A lysine sits on an exposed strand of the Oar protein from Rhodanobacteraceae, its long, positively charged side chain next in sequence to a phenylalanine. Here an antibody Fv is redesigned against the surface around it. All structures and binding effects that follow are model predictions, not experimental findings.

Target sequence: MAGSTAAHAQATAGSIFGKAPVGATVSAHNTTGAQRHVSVDAKGRYTIGALPVGIYTVELELDGHVVSQKNGVQIIVGRGFKLDFDCANDQCKGPSNG

Starting Fv: VH: QVQLVQSGAEVKKPGASVKVSCKASGYDFDDLEIQWVRQAPGQGLEWMGEIDFDDEPLEYTENFKDRVTMTRDTSTSTVYMELSSLRSEDTAVYYCARGPWFPDEPDEEDVWGQGTLVTVSS VL: DIQMTQSPSSLSASVGDRVTITCGASENINEYVNWYQQKPGKAPKLLIYGATKLEDGVPSRFSGSGSGTDFTLTISSLQPEDFATYYCQNDYTRPWTFGQGTKVEIK

The two are predicted to dock like this:
């Protein structure tokens, strides 16, 4: 596609994916101000694409509140990184080194 | 319970293609994510690629991406792996396997097909 | 791609021994490591996921530890059925690469 720059911009980006509670929102933000968010689908999966390279904080939001987060998520070009959020008994643990 | 049943052994000549099937049966097919792993005789496990519920391959390794195609037929709950331009080095047992699973589908997270021997010889 | 390096490549042990197998990842993969057991002619069997979590039906003599880049599978008291090849697998980012395997043989 000659002249399209949007598709080429995504070649410098990465993604985060995983499983999370249905009805939640997952957001990612970095220190330079990039931010993306996505709703968890009906199968409990999410993917946040088009993330510029950098270090991100990823947050799980449920009912309008951040209930879990993971700091220091490094994004590199062309790769997707798994990050699962498992909530049991209304208590959520992020993908930490538990 | 989920089971993965693979097609039978194949003998192929160099340059041919092989298509291995992996039929899922059991409780909850809509959530299957299938990966393919091969093992040459006496060697370790080699991840080849995977396909999710939308018939989109999520990723192939660089070693295979020009020769492998993975597809899904949801009407028969069957996943296919086709490897073209076969070489003698492609002689291996090919496994399909279900990926790791979140707690809302317990007890079936670790499911592997029985393996399909593909022999490539002159 | 993430390289998973197992050590040792093989070992000989007796029933009752404590066996330790290590796996090093080429970059931080947090806790996202699986451990598999494979016996000849059989498909691999998942033992440990998330570095430390025991799969249902796996005996408690198996345990996993580690995070980041250094991971360990331990068999506290080796049993006759544990003679097999063990693989670690990166479960953090695609491709889901495996270690080269560690063969545990009877002494």
């Amino acid at each position: 596609m000659a002249g399209s720059t949007a598709a080429h911009a995504q070649a410098t980006a990465g993604s985060i994916f995983g499983k999370a509670p249905v009805g939640a929102t997952v957001s990612a933000h970095n220190t330079t101000g990039a931010q993306r968010h996505v709703s968890v689908d009906a199968k409990g999966r999410y993917t946040i694409g088009a993330l510029p390279v950098g270090i991100y904080t990823v947050e799980l939001e449920l009912d309008g509140h951040v209930v879990s987060q993971k700091n220091g998520v490094q994004i590199i070009v062309g790769r997707g990184f798994k990050l699962d959020f498992d909530c049991a008994n209304d208590q959520c643990k992020g993908p930490s080194n538990g | 319970q989920v089971q993965l049943v693979q097609s039978g052994a194949e003998v192929k000549k160099p340059g041919a293609s092989v298509k291995v099937s992996c039929k899922a049966s059991g409780y909850d097919f809509d959530d299957l994510e299938i990966q393919w792993v091969r093992q040459a005789p006496g060697q370790g496990l080699e991840w080849m690629g995977e396909i999710d519920f939308d018939d989109e391959p999520l990723e192939y390794t660089e070693n295979f991406k020009d020769r492998v195609t993975m597809t899904r037929d949801t009407s028969t709950s069957t996943v296919y792996m086709e490897l073209s331009s076969l070489r003698s080095e492609d002689t291996a047992v090919y496994y399909c396997a279900r990926g790791p699973w979140f707690p809302d589908e317990p007890d079936e997270e670790d499911v592997w097909g029985q393996g399909t021997l593909v022999t490539v010889s002159s | 791609d993430i390289q998973m390096t197992q050590s040792p490549s093989s070992l000989s042990a007796s029933v009752g021994d404590r066996v330790t197998i290590t796996c090093g990842a080429s970059e931080n993969i947090n806790e996202y490591v699986n451990w598999y057991q494979q016996k000849p002619g059989k498909a691999p069997k998942l033992l440990i996921y998330g570095a430390t979590k025991l799969e249902d039906g796996v005996p408690s003599r198996f345990s996993g530890s580690g995070s980041g880049t250094d991971f360990t599978l331990t068999i506290s008291s080796l049993q006759p059925e544990d003679f097999a090849t063990y693989y670690c697998q990166n479960d953090y980012t695609r491709p889901w690469t495996f270690g080269q395997g560690t063969k545990v043989e009877i002494k």

The prefixes H: and L: mark the antibody's heavy and light chains, each numbered sequentially, and unprefixed residues belong to the target. That lysine is Lys82. In the starting design it forms a salt bridge with L:Asp91 and lies against L:Tyr32 and L:Tyr92. Each candidate is built on and compared with the reference, the best design so far.

The first candidate combines H:p.Asp52Glu, L:p.Tyr32Arg and L:p.Asp91Ser, and ranks far lower. No reliable pose emerges. Serine cannot replace the salt bridge from CDR-L3 to Lys82, while arginine puts a positive charge where a CDR-L1 ring rested against that lysine. Either could hurt. H:Asp52 only grazes Arg45 in the reference.

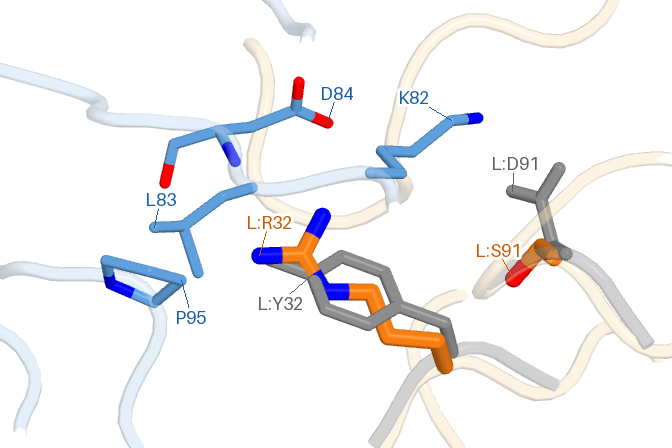
L:p.Tyr32Arg and L:p.Asp91Ser laid onto the earlier pose near Lys82 and Asp84, with old side chains gray, new ones orange and target residues blue. The close-ups each come from a single predicted structure, whose polar contacts are dashed; the text goes by what most predictions agree on, which may be fewer bonds.

With H:p.Phe53Pro, L:p.Tyr92Leu and L:p.Thr93Val, predicted affinity decreases sharply. The binding geometry becomes uncertain. The substitutions remove a CDR-H2 ring from Arg45, a CDR-L3 ring from Phe81 and Lys82, and a threonine that hydrogen-bonds to the Gly80 backbone.

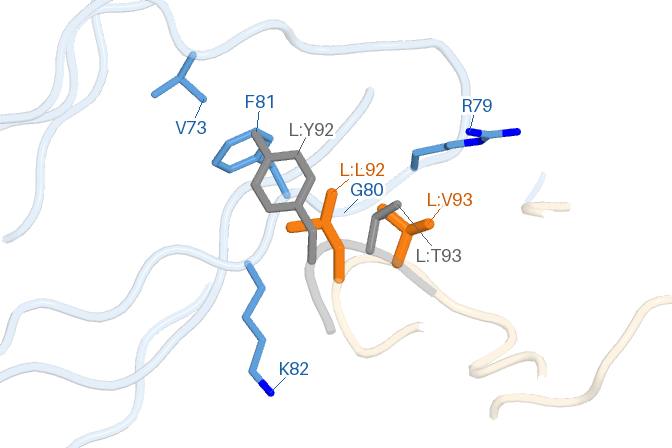
L:p.Tyr92Leu and L:p.Thr93Val beside Gly80, Phe81 and Lys82.

Taking just H:p.Phe53Pro and L:p.Tyr92Leu also ranks lower, though less severely. The pose is still unresolved. The milder drop suggests that valine at L:93 carries a cost in this setting, perhaps the lost hydrogen bond.

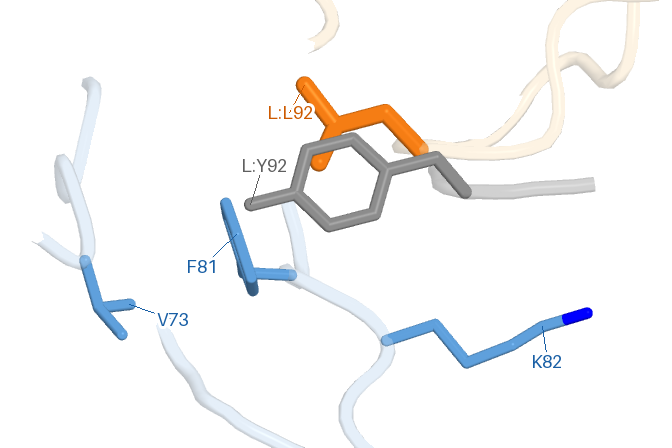
L:p.Tyr92Leu near Val73, Phe81 and Lys82.

Next come H:p.Asp30Glu, H:p.Pro103His and L:p.Asp91Trp, whose predicted effect is strongly negative. The model cannot place this antibody with confidence. In the reference, H:Asp30 makes a backbone hydrogen bond to Lys43 and H:Pro103 has no lasting contact. Trading an acidic partner of Lys82 for bulky tryptophan is a plausible cause.

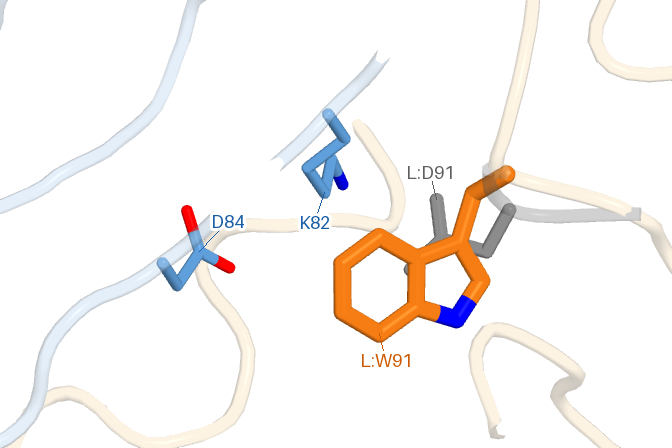
L:p.Asp91Trp laid onto the earlier pose near Lys82 and Asp84.

A candidate with L:p.Tyr92Leu, L:p.Thr93Ile and L:p.Arg94Lys ranks higher and becomes the reference. The pose shifts. L:Leu92 keeps the backbone hydrogen bond to Lys82, while L:Ile93 gives up threonine's bond to Gly80 and nestles against Arg79 and Phe81. Where arginine only brushed Phe17 and Gly80, L:Lys94 presses on both and bonds backbone to backbone with Gly80. Elsewhere, H:Asp104 gains a salt bridge to Lys19, and H:Glu108 one to Arg45.

The loop seems to fit the target strand better, although no single substitution can take the credit. Since leucine is tolerated here, H:Pro53 becomes the likelier culprit in the earlier losses.

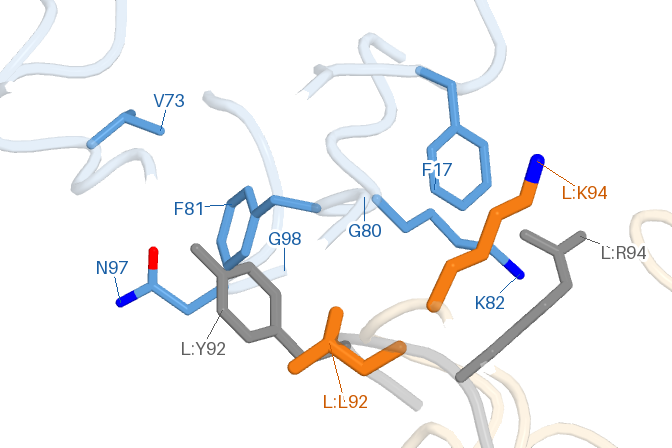
L:p.Tyr92Leu and L:p.Arg94Lys with Phe17, Gly80, Phe81 and Lys82.

For H:p.Phe53Ser, H:p.Pro100Ser and H:p.Pro103Thr, predicted affinity increases, and all three carry forward. None of the replaced residues has a steady contact in the outgoing reference. As the pose adjusts, H:Thr103 makes a backbone hydrogen bond to Lys19, and H:Asp31 forms a salt bridge with Lys43. Removing two prolines may let CDR-H3 settle more comfortably.

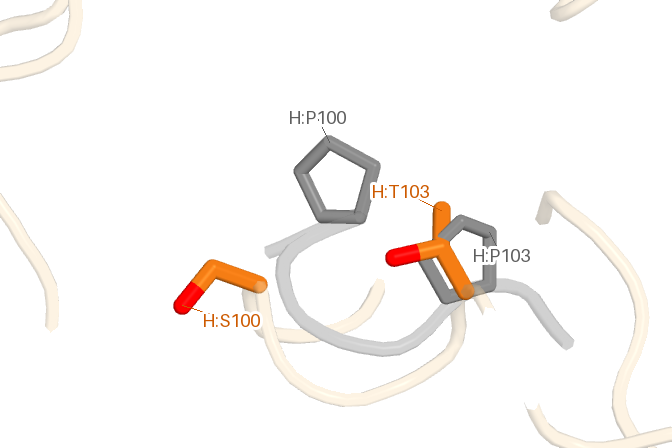
H:p.Pro103Thr and H:p.Pro100Ser, with no target residue close enough to draw.

The pair L:p.Ile93Leu and L:p.Lys94Arg ranks much lower. Both look conservative, yet no dependable pose remains. Leucine branches differently from the isoleucine against Arg79 and Phe81, and arginine has a broader tip than the lysine against Phe17 and Gly80, so shape may matter here.

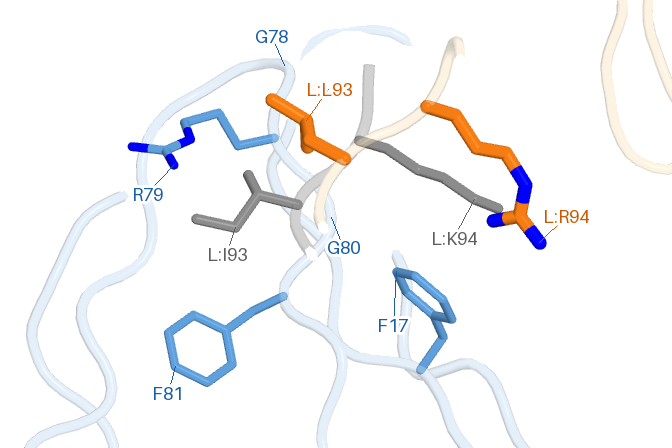
L:p.Ile93Leu and L:p.Lys94Arg near Phe17, Arg79, Gly80 and Phe81.

Combining H:p.Asp104Glu, L:p.Glu27Tyr and L:p.Tyr32Phe has a large negative predicted effect. The complex is left poorly defined. Tyrosine cannot keep the L:Glu27 salt bridge to Arg79, and phenylalanine lacks the hydroxyl that L:Tyr32 offers Asp84. The acid at H:104, now close to the like-charged Asp84, also grows longer.

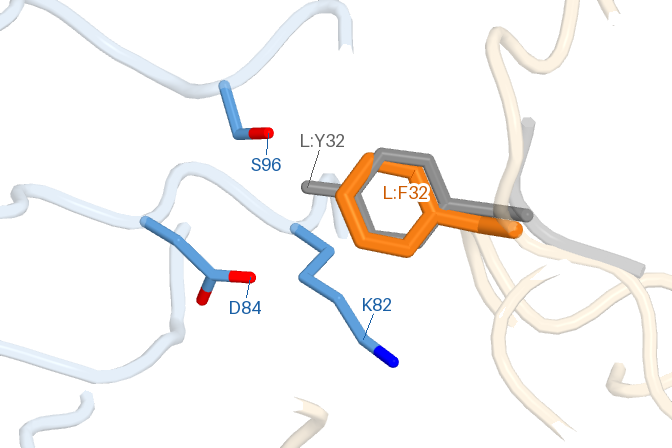
L:p.Tyr32Phe laid onto the earlier pose near Lys82, Asp84 and Ser96.

With H:p.Glu109Gly, L:p.Asn30Lys and L:p.Ile93Val, the ranking is essentially unchanged, so the reference stays. Valine preserves isoleucine's contacts with Arg79 and Phe81. L:Lys30 bonds to the Ser96 backbone and meets Asn97, both barely reached before, but it also approaches the positive Lys70. H:109 stays clear of the target, and the bond from H:Thr103 to Lys19 disappears. Gains and losses may cancel.

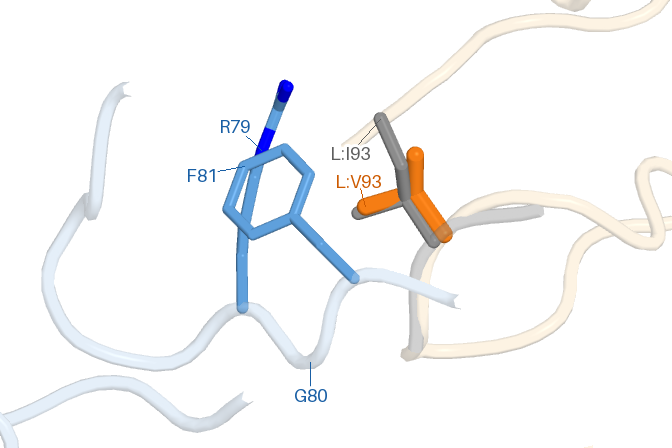
L:p.Ile93Val beside Arg79, Gly80 and Phe81.

Predicted affinity decreases steeply for L:p.Tyr32Thr, L:p.Leu92Phe and L:p.Lys94Arg. No convincing arrangement is found. Threonine is probably too short to cover Lys82 and reach Asp84 as tyrosine does, while bulkier side chains at L:92 and L:94 could unsettle the loop's new fit.

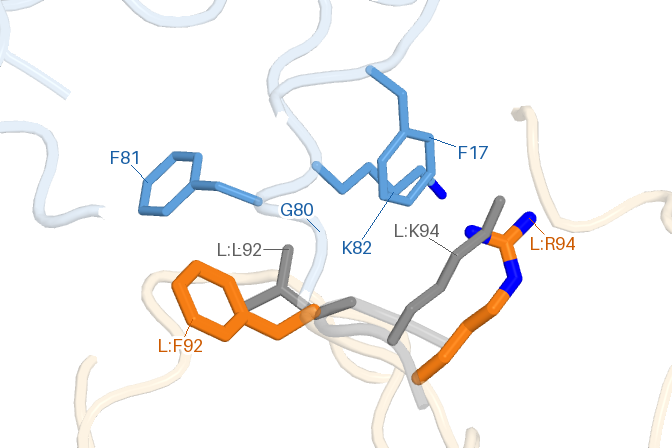
L:p.Leu92Phe and L:p.Lys94Arg with Phe17, Gly80, Phe81 and Lys82.

The candidate carrying H:p.Asp104Asn, L:p.Ile93Glu and L:p.Pro95Thr ranks far below the reference. Its placement is uncertain. Asparagine should ease repulsion from Asp84, but glutamate brings charge to the hydrophobic contact with Phe81. L:Pro95 hardly touches Gly78, though it may hold CDR-L3 in shape.

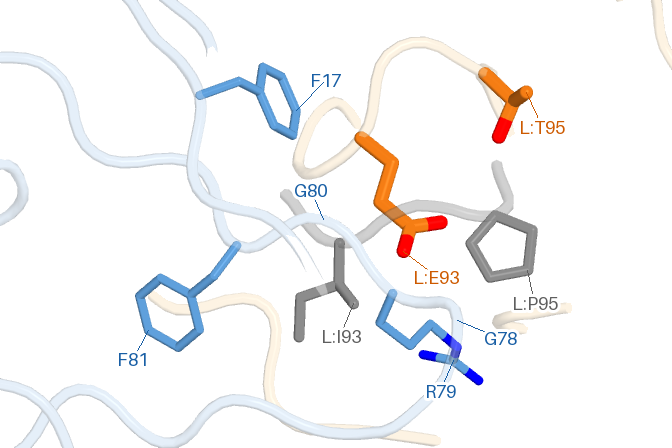
L:p.Ile93Glu and L:p.Pro95Thr near Gly78, Arg79 and Phe81.

Introducing L:p.Tyr32Asp and L:p.Lys94Glu is strongly negative in the predictions. The model settles on no clear pose. Acids might seem suited to a lysine-rich site, but one replaces the ring on Lys82 and may repel Asp84, while the other alters the contact with uncharged Phe17 and Gly80.

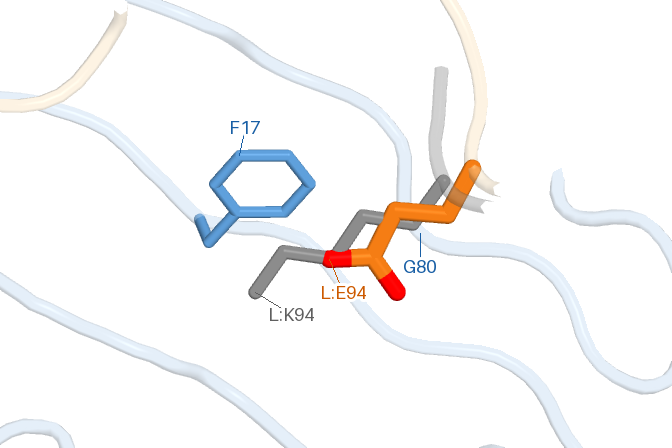
L:p.Lys94Glu beside Phe17 and Gly80.

With H:p.Asp52Leu and L:p.Ile29Leu, predicted affinity increases, making this the new reference. Neither position, in CDR-H2 or CDR-L1, steadily touches the target before or after. H:Asp104 gains a salt bridge to Lys82, while H:Thr103 loses its bond to Lys19. The benefit is probably indirect, and the contacts do not reveal its source.

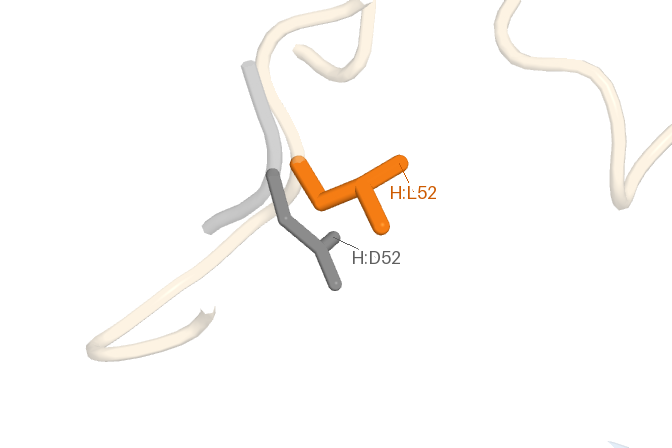
H:p.Asp52Leu, with no target residue close enough to draw.

Three CDR-H3 substitutions, H:p.Asp104Glu, H:p.Pro106Arg and H:p.Asp110Gly, together rank lower. Aspartate at H:104 lies against Lys19 and pairs with Lys82, whereas the longer glutamate pairs with Lys19 instead. The pose moves, and L:Asn30 loses a hydrogen bond to Asn97. The other two positions make no stable contact, but leave the loop less negative, which may suit this basic surface poorly.

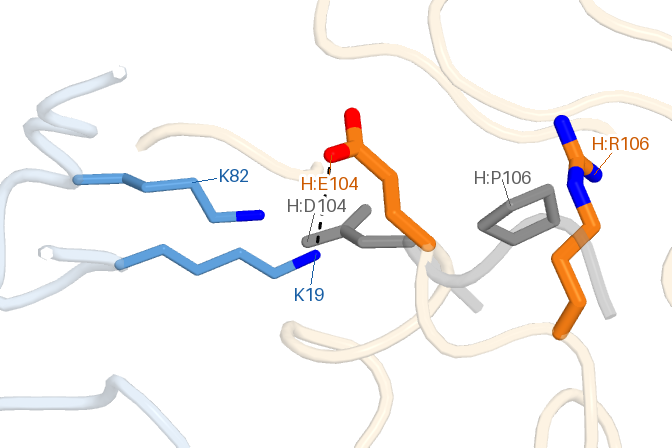
H:p.Asp104Glu and H:p.Pro106Arg with Lys19 and Lys82.

For H:p.Asp104Asn, L:p.Leu92Ala and L:p.Pro95Thr, the predicted effect is heavily negative. Neutral asparagine loses the salt bridge and only skims Lys82 and Asp84. Alanine keeps the backbone bond to Lys82 but leans on Phe81 instead, and L:Thr95 loses proline's faint contact with Gly78. In the shifted pose, H:Glu56 lets go of Thr47 and L:Asn30 of Asn97. New contacts, including a salt bridge from H:Glu108 to Lys19, apparently fail to compensate.

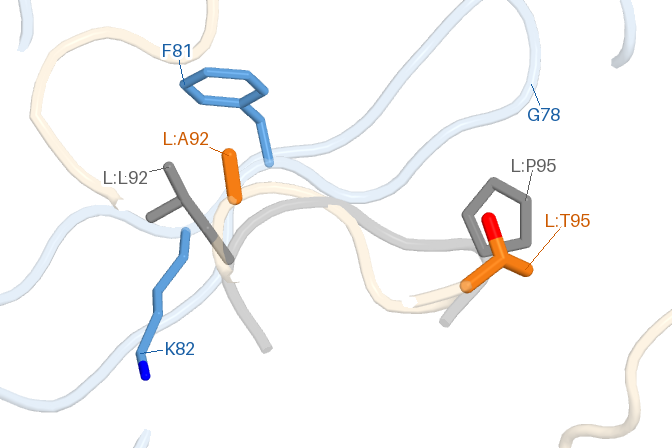
L:p.Leu92Ala and L:p.Pro95Thr near Gly78, Phe81 and Lys82.

A candidate with H:p.Asp28Thr, L:p.Glu55Lys and L:p.Ile93Val ranks about level, and the reference is kept. The first two positions remain out of steady contact, and valine again covers Arg79 and Phe81. The pose shifts and drops the bonds from H:Asp104 to Lys82 and L:Asn30 to Asn97, so neither appears indispensable.

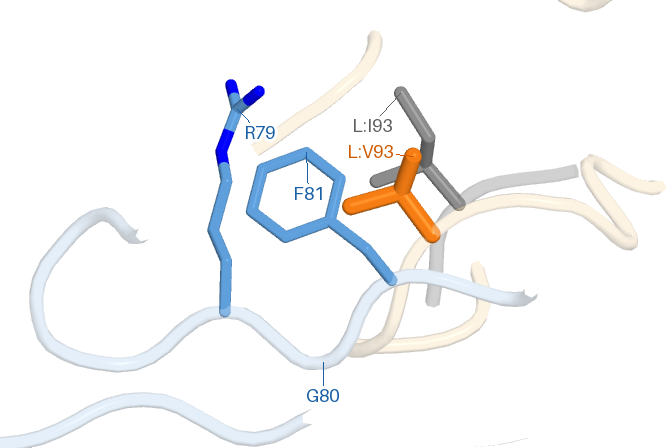
L:p.Ile93Val with Arg79, Gly80 and Phe81.

The best design overall carries H:p.Asp52Leu, H:p.Phe53Ser, H:p.Pro100Ser, H:p.Pro103Thr, L:p.Ile29Leu, L:p.Tyr92Leu, L:p.Thr93Ile and L:p.Arg94Lys. It ranks far higher than the start and has a confidently predicted interface.

Final Fv: VH: QVQLVQSGAEVKKPGASVKVSCKASGYDFDDLEIQWVRQAPGQGLEWMGEILSDDEPLEYTENFKDRVTMTRDTSTSTVYMELSSLRSEDTAVYYCARGSWFTDEPDEEDVWGQGTLVTVSS VL: DIQMTQSPSSLSASVGDRVTITCGASENLNEYVNWYQQKPGKAPKLLIYGATKLEDGVPSRFSGSGSGTDFTLTISSLQPEDFATYYCQNDLIKPWTFGQGTKVEIK

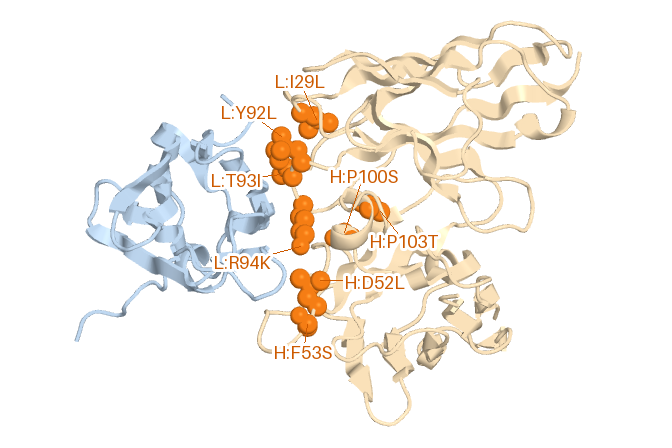
The whole final complex, with the target pale blue, the antibody pale orange and side chains that differ from the start as orange spheres.

The predictions favor a binder that surrounds Lys82 with an acid at L:91, a tyrosine at L:32 that also hydrogen-bonds to Asp84 and Ser96, and a short acid at H:104. They favor a CDR-L3 whose backbone pairs with Gly80 and Lys82, with leucine at L:92, isoleucine or valine at L:93, lysine at L:94 and proline at L:95. H:Trp101 and L:Trp96 provide aromatic cover for Phe17. Acids meet the remaining positive charges: L:Glu27 at Arg79, H:Asp31 at Lys43, H:Glu33 at Arg45 and H:Glu105 at Lys19.

The changes to avoid are proline at H:53, charge at L:93, and replacing L:Tyr32, L:Asp91, L:Lys94 or H:Asp104. Every candidate making one of them ranks lower, although each also carries other substitutions, so the individual blame remains an inference.